Side-chain replacements in a minibinder against a PepSY domain-containing protein

The target is a PepSY domain-containing protein from Methylobacteriaceae.

Target sequence: MRLTTTLLALTLIAGSSLAARADEKLPPDQQAKVEAMLKQEGFTKWKEIELDDGMIEVDDAIDASGKQFDLKLDPKTLAIVKRKAE

Starting minibinder: MKVEKSKDRAILVKEEGDRRITLEIRRENGRVFLFADYEDEDGPFVQFRSPLLDAILEDLKEVFRRYLGHSDFLEEFFEKAEELYEEYLSQ

Predicted starting complex, target first:
Amino acid sequence: MRLTTTLLALTLIAGSSLAARADEKLPPDQQAKVEAMLKQEGFTKWKEIELDDGMIEVDDAIDASGKQFDLKLDPKTLAIVKRKAE
Amino acid sequence: MKVEKSKDRAILVKEEGDRRITLEIRRENGRVFLFADYEDEDGPFVQFRSPLLDAILEDLKEVFRRYLGHSDFLEEFFEKAEELYEEYLSQ
Repeated sequence: MRLTTTLLALTLIAGSSLAARADEKLPPDQQAKVEAMLKQEGFTKWKEIELDDGMIEVDDAIDASGKQFDLKLDPKTLAIVKRKAE
Repeated sequence: MKVEKSKDRAILVKEEGDRRITLEIRRENGRVFLFADYEDEDGPFVQFRSPLLDAILEDLKEVFRRYLGHSDFLEEFFEKAEELYEEYLSQ
């Protein structure tokens, strides 16, 4: 039997990045880590980084050649688990 | 399965049919970093990069299992990856 820690913490919006359904933005520390990863992987710009359904989604990430991708990241490891060319 | 090793770097590659998994282990400034890619021609994709987080081999295995499922292909790869990881950690 596993302990399922359902954190029923009231998510007060102390910053706009805490509540995915009310605000789909990431916490500032996580946002910075995602942005650093994107730069390291060769992306030069992106439209939006958001938390959706427990996954990090990056819209319209553009690499150095001008190719555009939508990315889905694992929130714990930032592993890219989907990369869709547009 | 192919292994290439140098003083501060190892590359492990396993291929089967259309699927390939690659792990680079890199030692830098007393730390060990992991860079792994799983590719299948028309199937799932996973790309893991530890330099941005204090991630360890267990985190890599967890995310691969979560998104790719269990298979002998992955578990055989992980067994070799653990050997290499411990080798570079002990230096």

All structures and binding effects described here are computed predictions, and none has been measured in an experiment.

What does T22S/F45Q do to the starting binder? Predicted binding is essentially unchanged, so the start remains the working design. Phe45, on binder strand 5, rests against target Ile80 and Arg83, whereas Gln45 only grazes that area. Binder Gln47 gains a hydrogen bond to target Arg83, which may offset the lost ring. Position 22, on strand 3, makes no lasting contact as either residue.

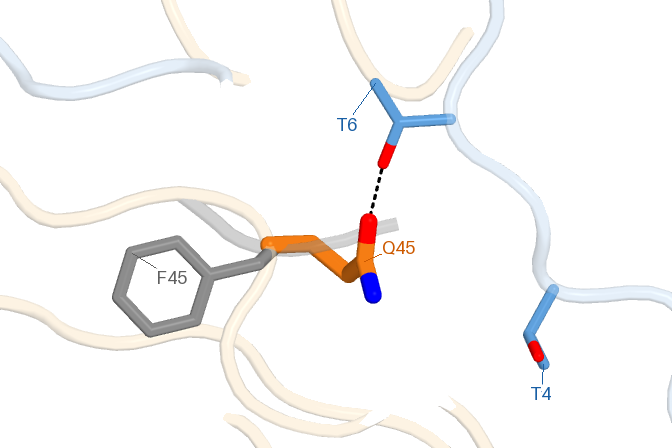
F45Q, with the old binder overlaid on the new pose, the old side chain in gray, the new in orange, and target Thr4 and Thr6 in blue. Only one of the repeated predictions is pictured each time, with dashes for its possible hydrogen bonds; a bond that most other predictions lack is treated as absent in the text.

How does L53Y/D59G fare? This candidate is a poorer predicted binder and is dropped. The binder's loop residue Leu53 nestles among target Lys33, Thr77 and Leu78, while Asp59 on helix 1 only skims the target. The candidate cannot be placed reliably, but tyrosine may be too bulky here, or glycine may loosen the helix.

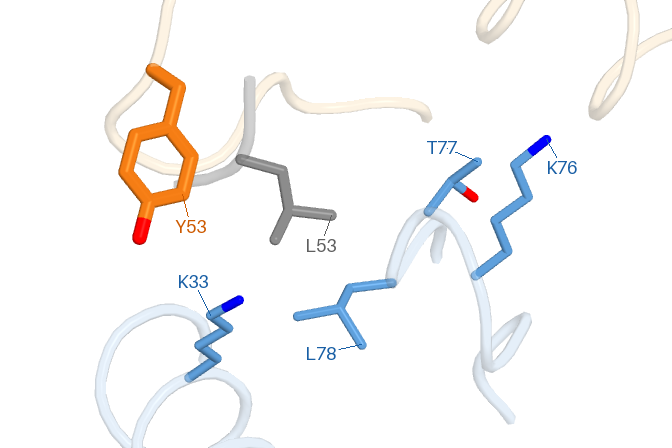
L53Y, overlaid on the earlier design's pose, with target Lys33, Lys76, Thr77 and Leu78.

What happens with F45D/Y67W? The pair is expected to reduce affinity and is not kept. Tyr67, on binder helix 1, lies against target Met55, Asp74 and Val81 and hydrogen-bonds to Asp74. Tryptophan lacks its hydroxyl, and Asp45 puts a charge where a ring met target Ile80. Either could hurt, though the new contacts are too uncertain to read.

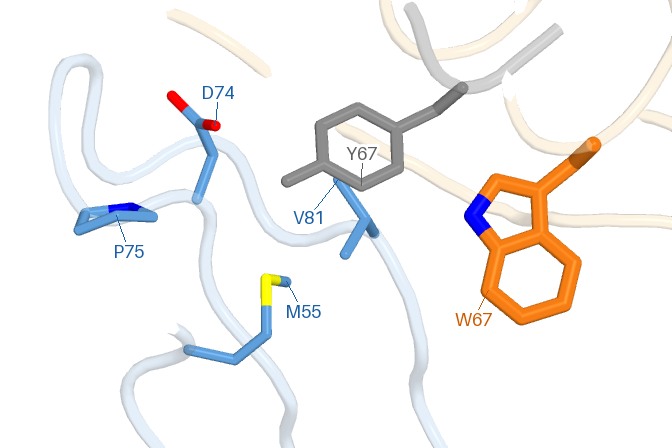
Y67W, overlaid on the earlier design's pose, with target Met55, Asp74, Pro75 and Val81.

What comes of Q47A, on strand 5? It is predicted to boost binding and becomes the working design. Binder residue 47 forms a backbone-to-backbone hydrogen bond with target Ile80, which alanine preserves. That bond needs no long side chain, so trimming a flexible, polar one may let the two strands meet at less cost.

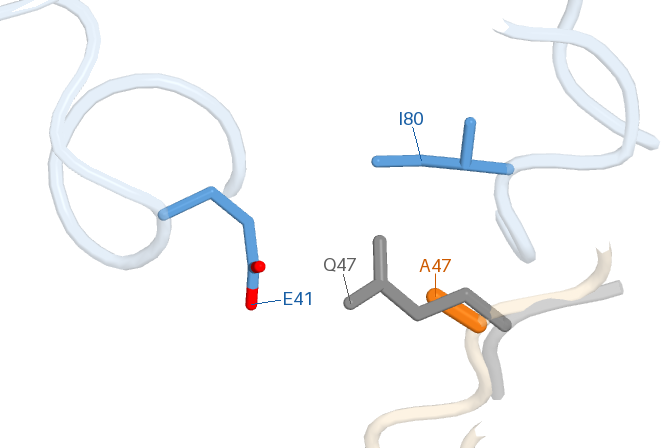
Q47A with target Glu41 and Ile80.

How does the binder respond to L52P in its loop? The modelled interaction gets weaker, and leucine stays. Leu52 leans on Ala36 and Met37 of a target helix, while proline merely brushes target Lys33. Binder Phe45 also shifts from target Ile80 and Arg83 to Val81, suggesting that proline's constrained backbone disturbs the fit beyond the loop.

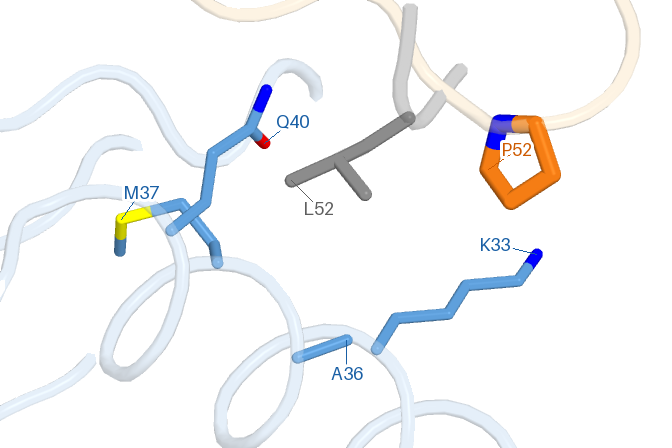
L52P with target Lys33, Ala36, Met37 and Gln40.

What is the effect of F45V? It is predicted to diminish binding, so the working design keeps Phe45. The ring spans target Ile80 and Arg83, and the shorter valine may cover them less well in this setting. With no dependable placement of the candidate, that remains an inference.

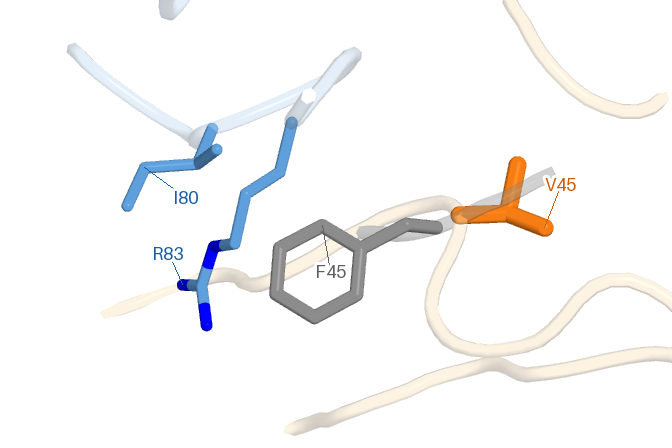
F45V with target Ile80 and Arg83.

And F45M/V46L, at adjacent positions on strand 5? This is a poorer predicted binder and is set aside. Leu46 settles against target Val81, where Val46 had only faint contact with target Ala79 and Ile80. Met45, however, just skirts the surface that Phe45 covered, and the gain at one position seems not to repay the loss at the other.

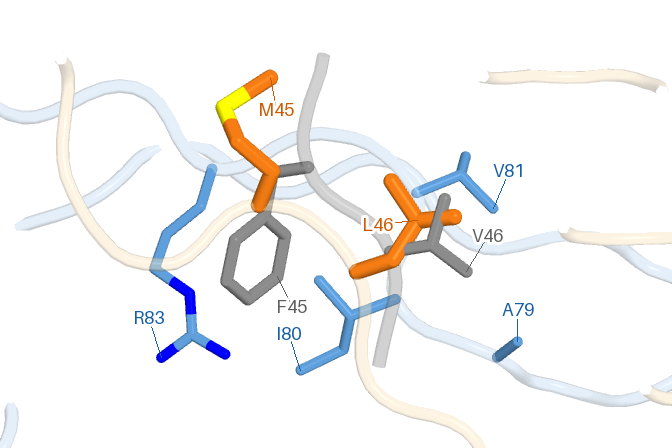
F45M/V46L with target Ala79, Ile80, Val81 and Arg83.

Where does F35T/R66H/Y67A lead? It is expected to reduce affinity sharply and is discarded. Binder Phe35, on strand 4, and Arg66, on helix 1, touch target Gln40 and Asp74 respectively, but only lightly. Losing the ring and hydroxyl of the well-engaged Tyr67 is a plausible cause, although three replacements and an unresolved binding arrangement leave the blame unassigned.

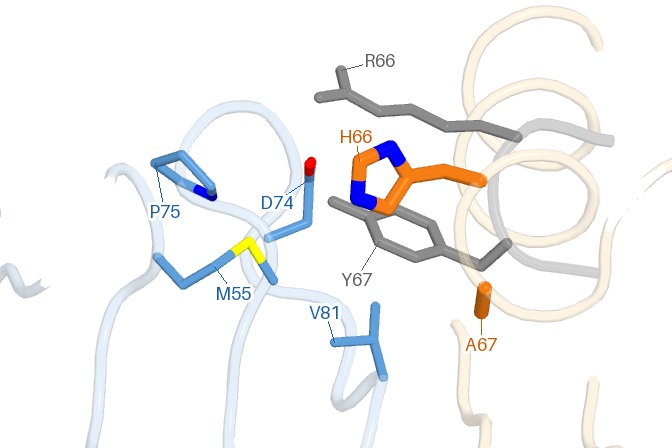
R66H/Y67A with target Met55, Asp74, Pro75 and Val81.

What does P44G/V46I change? The modelled interaction gets stronger, and both replacements join Q47A in the working design. The contacts do not explain why: binder residue 44 has no persistent target contact, residue 46 stays marginal, and Arg49 loses some close contact with target Glu41 while keeping its salt bridge. Removing proline might relax strand 5, and isoleucine generally suits strands.

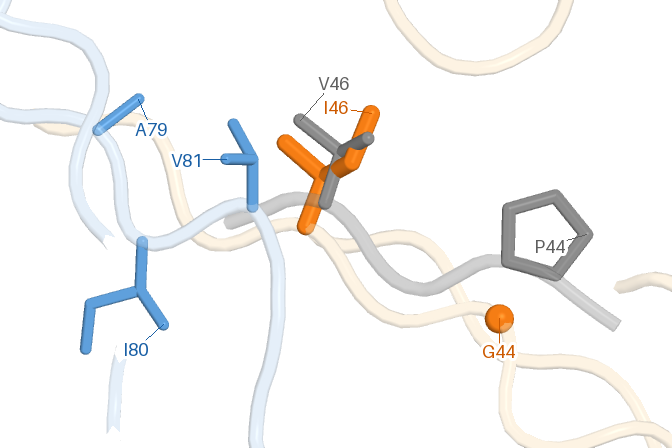
P44G/V46I with target Ala79, Ile80 and Val81.

How does F45W/R49K/R66M compare? It is a far poorer predicted binder and goes no further. In the working design, Arg49 on strand 5 forms a salt bridge with target Glu41, and Arg66 forms one with target Asp74. Methionine removes a charge, lysine shortens the reach of another, and tryptophan enlarges the ring at 45. No trustworthy complex emerges to show which matters most.

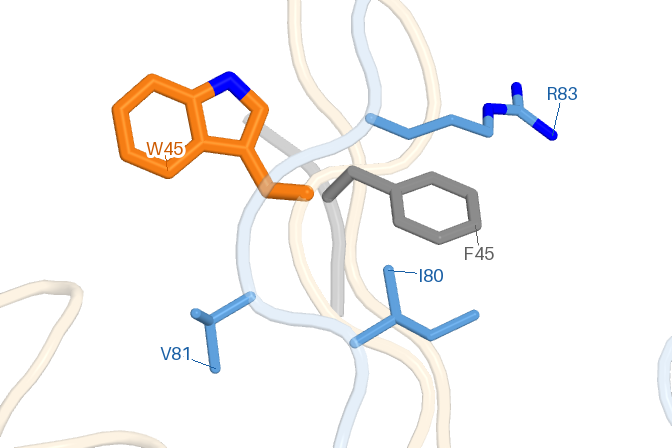
F45W with target Ile80, Val81 and Arg83.

What about I46Y? It is predicted to diminish binding greatly, so Ile46 remains. Isoleucine makes only glancing contact with target Ile80 and Val81, yet with tyrosine the binder finds no convincing position. A large ring may not fit beside the paired strands.

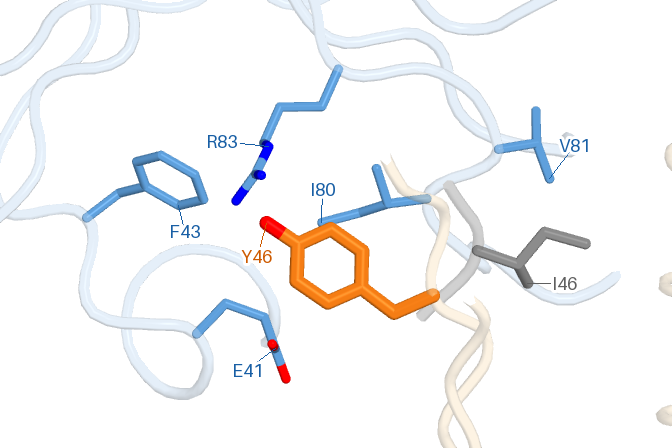
I46Y, overlaid on the earlier design's pose, with target Glu41, Phe43, Ile80, Val81 and Arg83.

What follows from R66K/Y67W on helix 1? The modelled interaction gets much weaker, and neither replacement is kept. Lys66 maintains the salt bridge to target Asp74. Trp67 still meets target Met55 and Val81 but loses tyrosine's contact and hydrogen bond with Asp74. This points to the value of the hydroxyl, although lysine may share the responsibility.

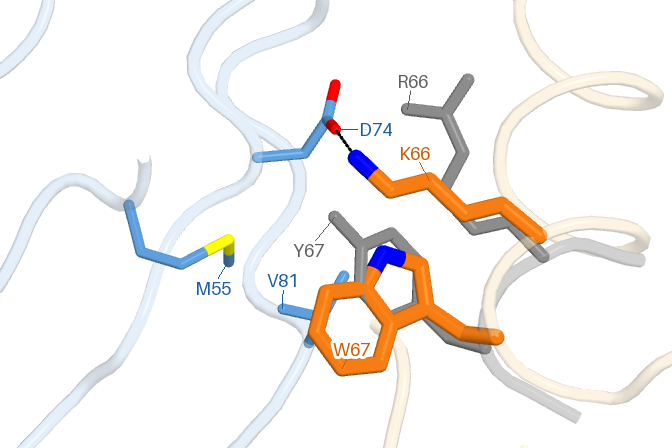
R66K/Y67W with target Met55, Asp74 and Val81.

How does F45Q/A47K turn out? It is expected to reduce affinity by a wide margin and is left behind. Gln45 again gives up the ring's close fit. Lys47 keeps the backbone bond to target Ile80 but brings a positive charge near target Arg83, which loses its salt bridge with binder Glu39. Since F45Q was tolerated in an earlier setting, charge repulsion is a reasonable suspect.

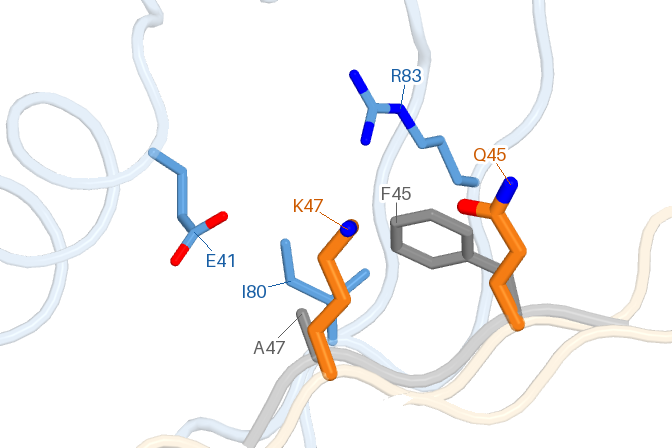
F45Q/A47K with target Glu41, Ile80 and Arg83.

What does R49E/L53F do? It is predicted to diminish binding, leaving the working design as it is. Glu49 touches target Gln40 but faces target Glu41 with a like charge in place of a salt bridge. Phe53 lies against target Lys76 and Thr77, giving up leucine's contacts with Lys33 and Leu78. Both changes could contribute.

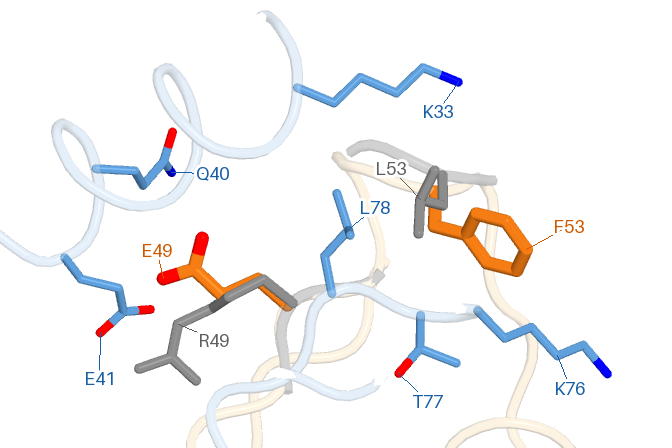
R49E/L53F with target Lys33, Gln40, Glu41, Lys76, Thr77 and Leu78.

What is the result of F45V/E62Y? The pair is expected to enhance affinity and is carried forward. Val45 sits against target Lys82 and Arg83. On helix 1, Tyr62 trades a salt bridge with target Lys76 for close contact with Lys76 and Thr77, and binder Val63 shifts toward target Asp74 and Ala79. F45V alone weakened predicted binding, so tyrosine's broad surface may supply the gain, but positions 44 and 46 have also changed since then.

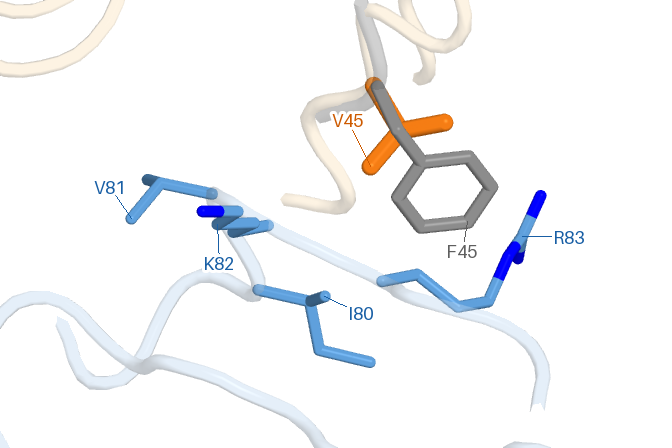
F45V with target Ile80, Val81, Lys82 and Arg83.

How does R31K/L52V/L53N perform? It is a better predicted binder and becomes the working design. In the binder loop, Val52 keeps leucine's contact with target Met37 and adds Lys33 and Leu78. Asn53 still touches target Leu78 and now hydrogen-bonds to target Lys33 and the backbone of Lys76. The two seem to share out the nonpolar and polar parts of this patch, though neither is tested alone. Position 31, on strand 4, has no regular target contact before or after.

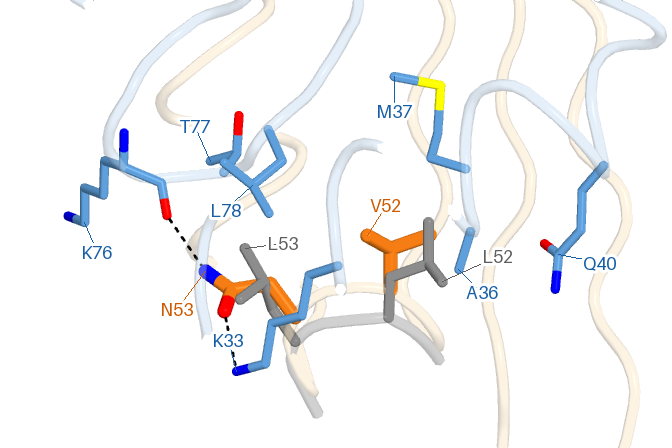
L52V/L53N with target Lys33, Met37, Lys76, Thr77 and Leu78.

What happens with F48H on strand 5? The modelled interaction gets weaker, and phenylalanine is retained. Phe48 covers target Thr77 and Ala79, which histidine hardly reaches, and binder Asn53 loses its contact with target Leu78. A smaller, more polar ring probably suits those methyl-bearing side chains less well.

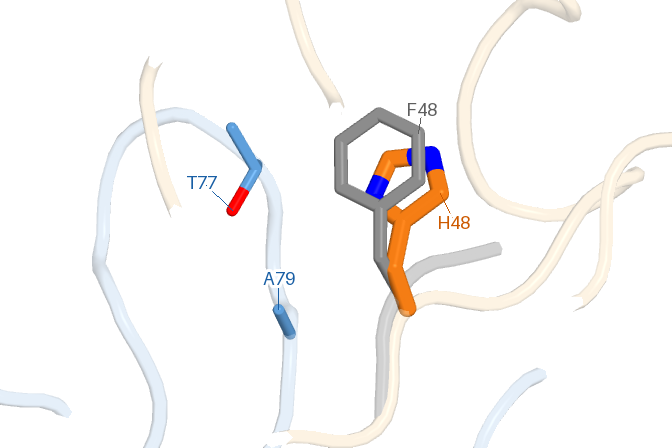
F48H with target Thr77 and Ala79.

Which design is best overall? It carries R31K/P44G/F45V/V46I/Q47A/L52V/L53N/E62Y and is a far better predicted binder than the start, with a confidently modelled interface.

Final sequence: MKVEKSKDRAILVKEEGDRRITLEIRRENGKVFLFADYEDEDGGVIAFRSPVNDAILEDLKYVFRRYLGHSDFLEEFFEKAEELYEEYLSQ

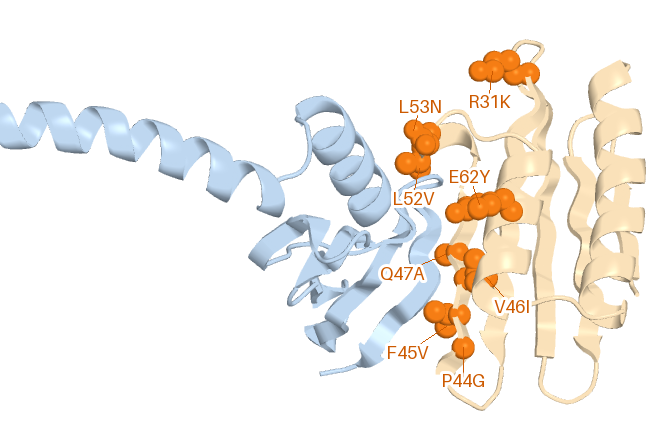
The whole final complex, with the target in pale blue, the binder in pale orange, and side chains that differ from the start as orange spheres.

What does this target want from a binder? Along binder strand 5, the predictions favor a small alanine at 47, bonded through its backbone to target Ile80, a nonpolar phenylalanine at 48 over target Thr77 and Ala79, and arginine at 49 opposite target Glu41. Glycine at 44 and isoleucine at 46 are favored as a pair. Position 45 meets target Arg83 as phenylalanine or valine, with valine favored only in the later setting that includes Tyr62.

In the binder loop, they favor a compact valine at 52 against target Met37 and Leu78, together with a hydrogen-bonding asparagine at 53. On helix 1, they favor Tyr62 over target Lys76 and Thr77, with Val63, Arg66 and Tyr67 around target Asp74, supplying close contact, a salt bridge and a hydrogen bond respectively.

The predictions argue against tyrosine at binder position 46, histidine at 48 and proline at 52. With less certainty, because the replacements came in combination, they also discourage aromatic rings at 53, giving up Tyr67, and placing like charges together, as with binder Lys47 near target Arg83 or binder Glu49 near target Glu41.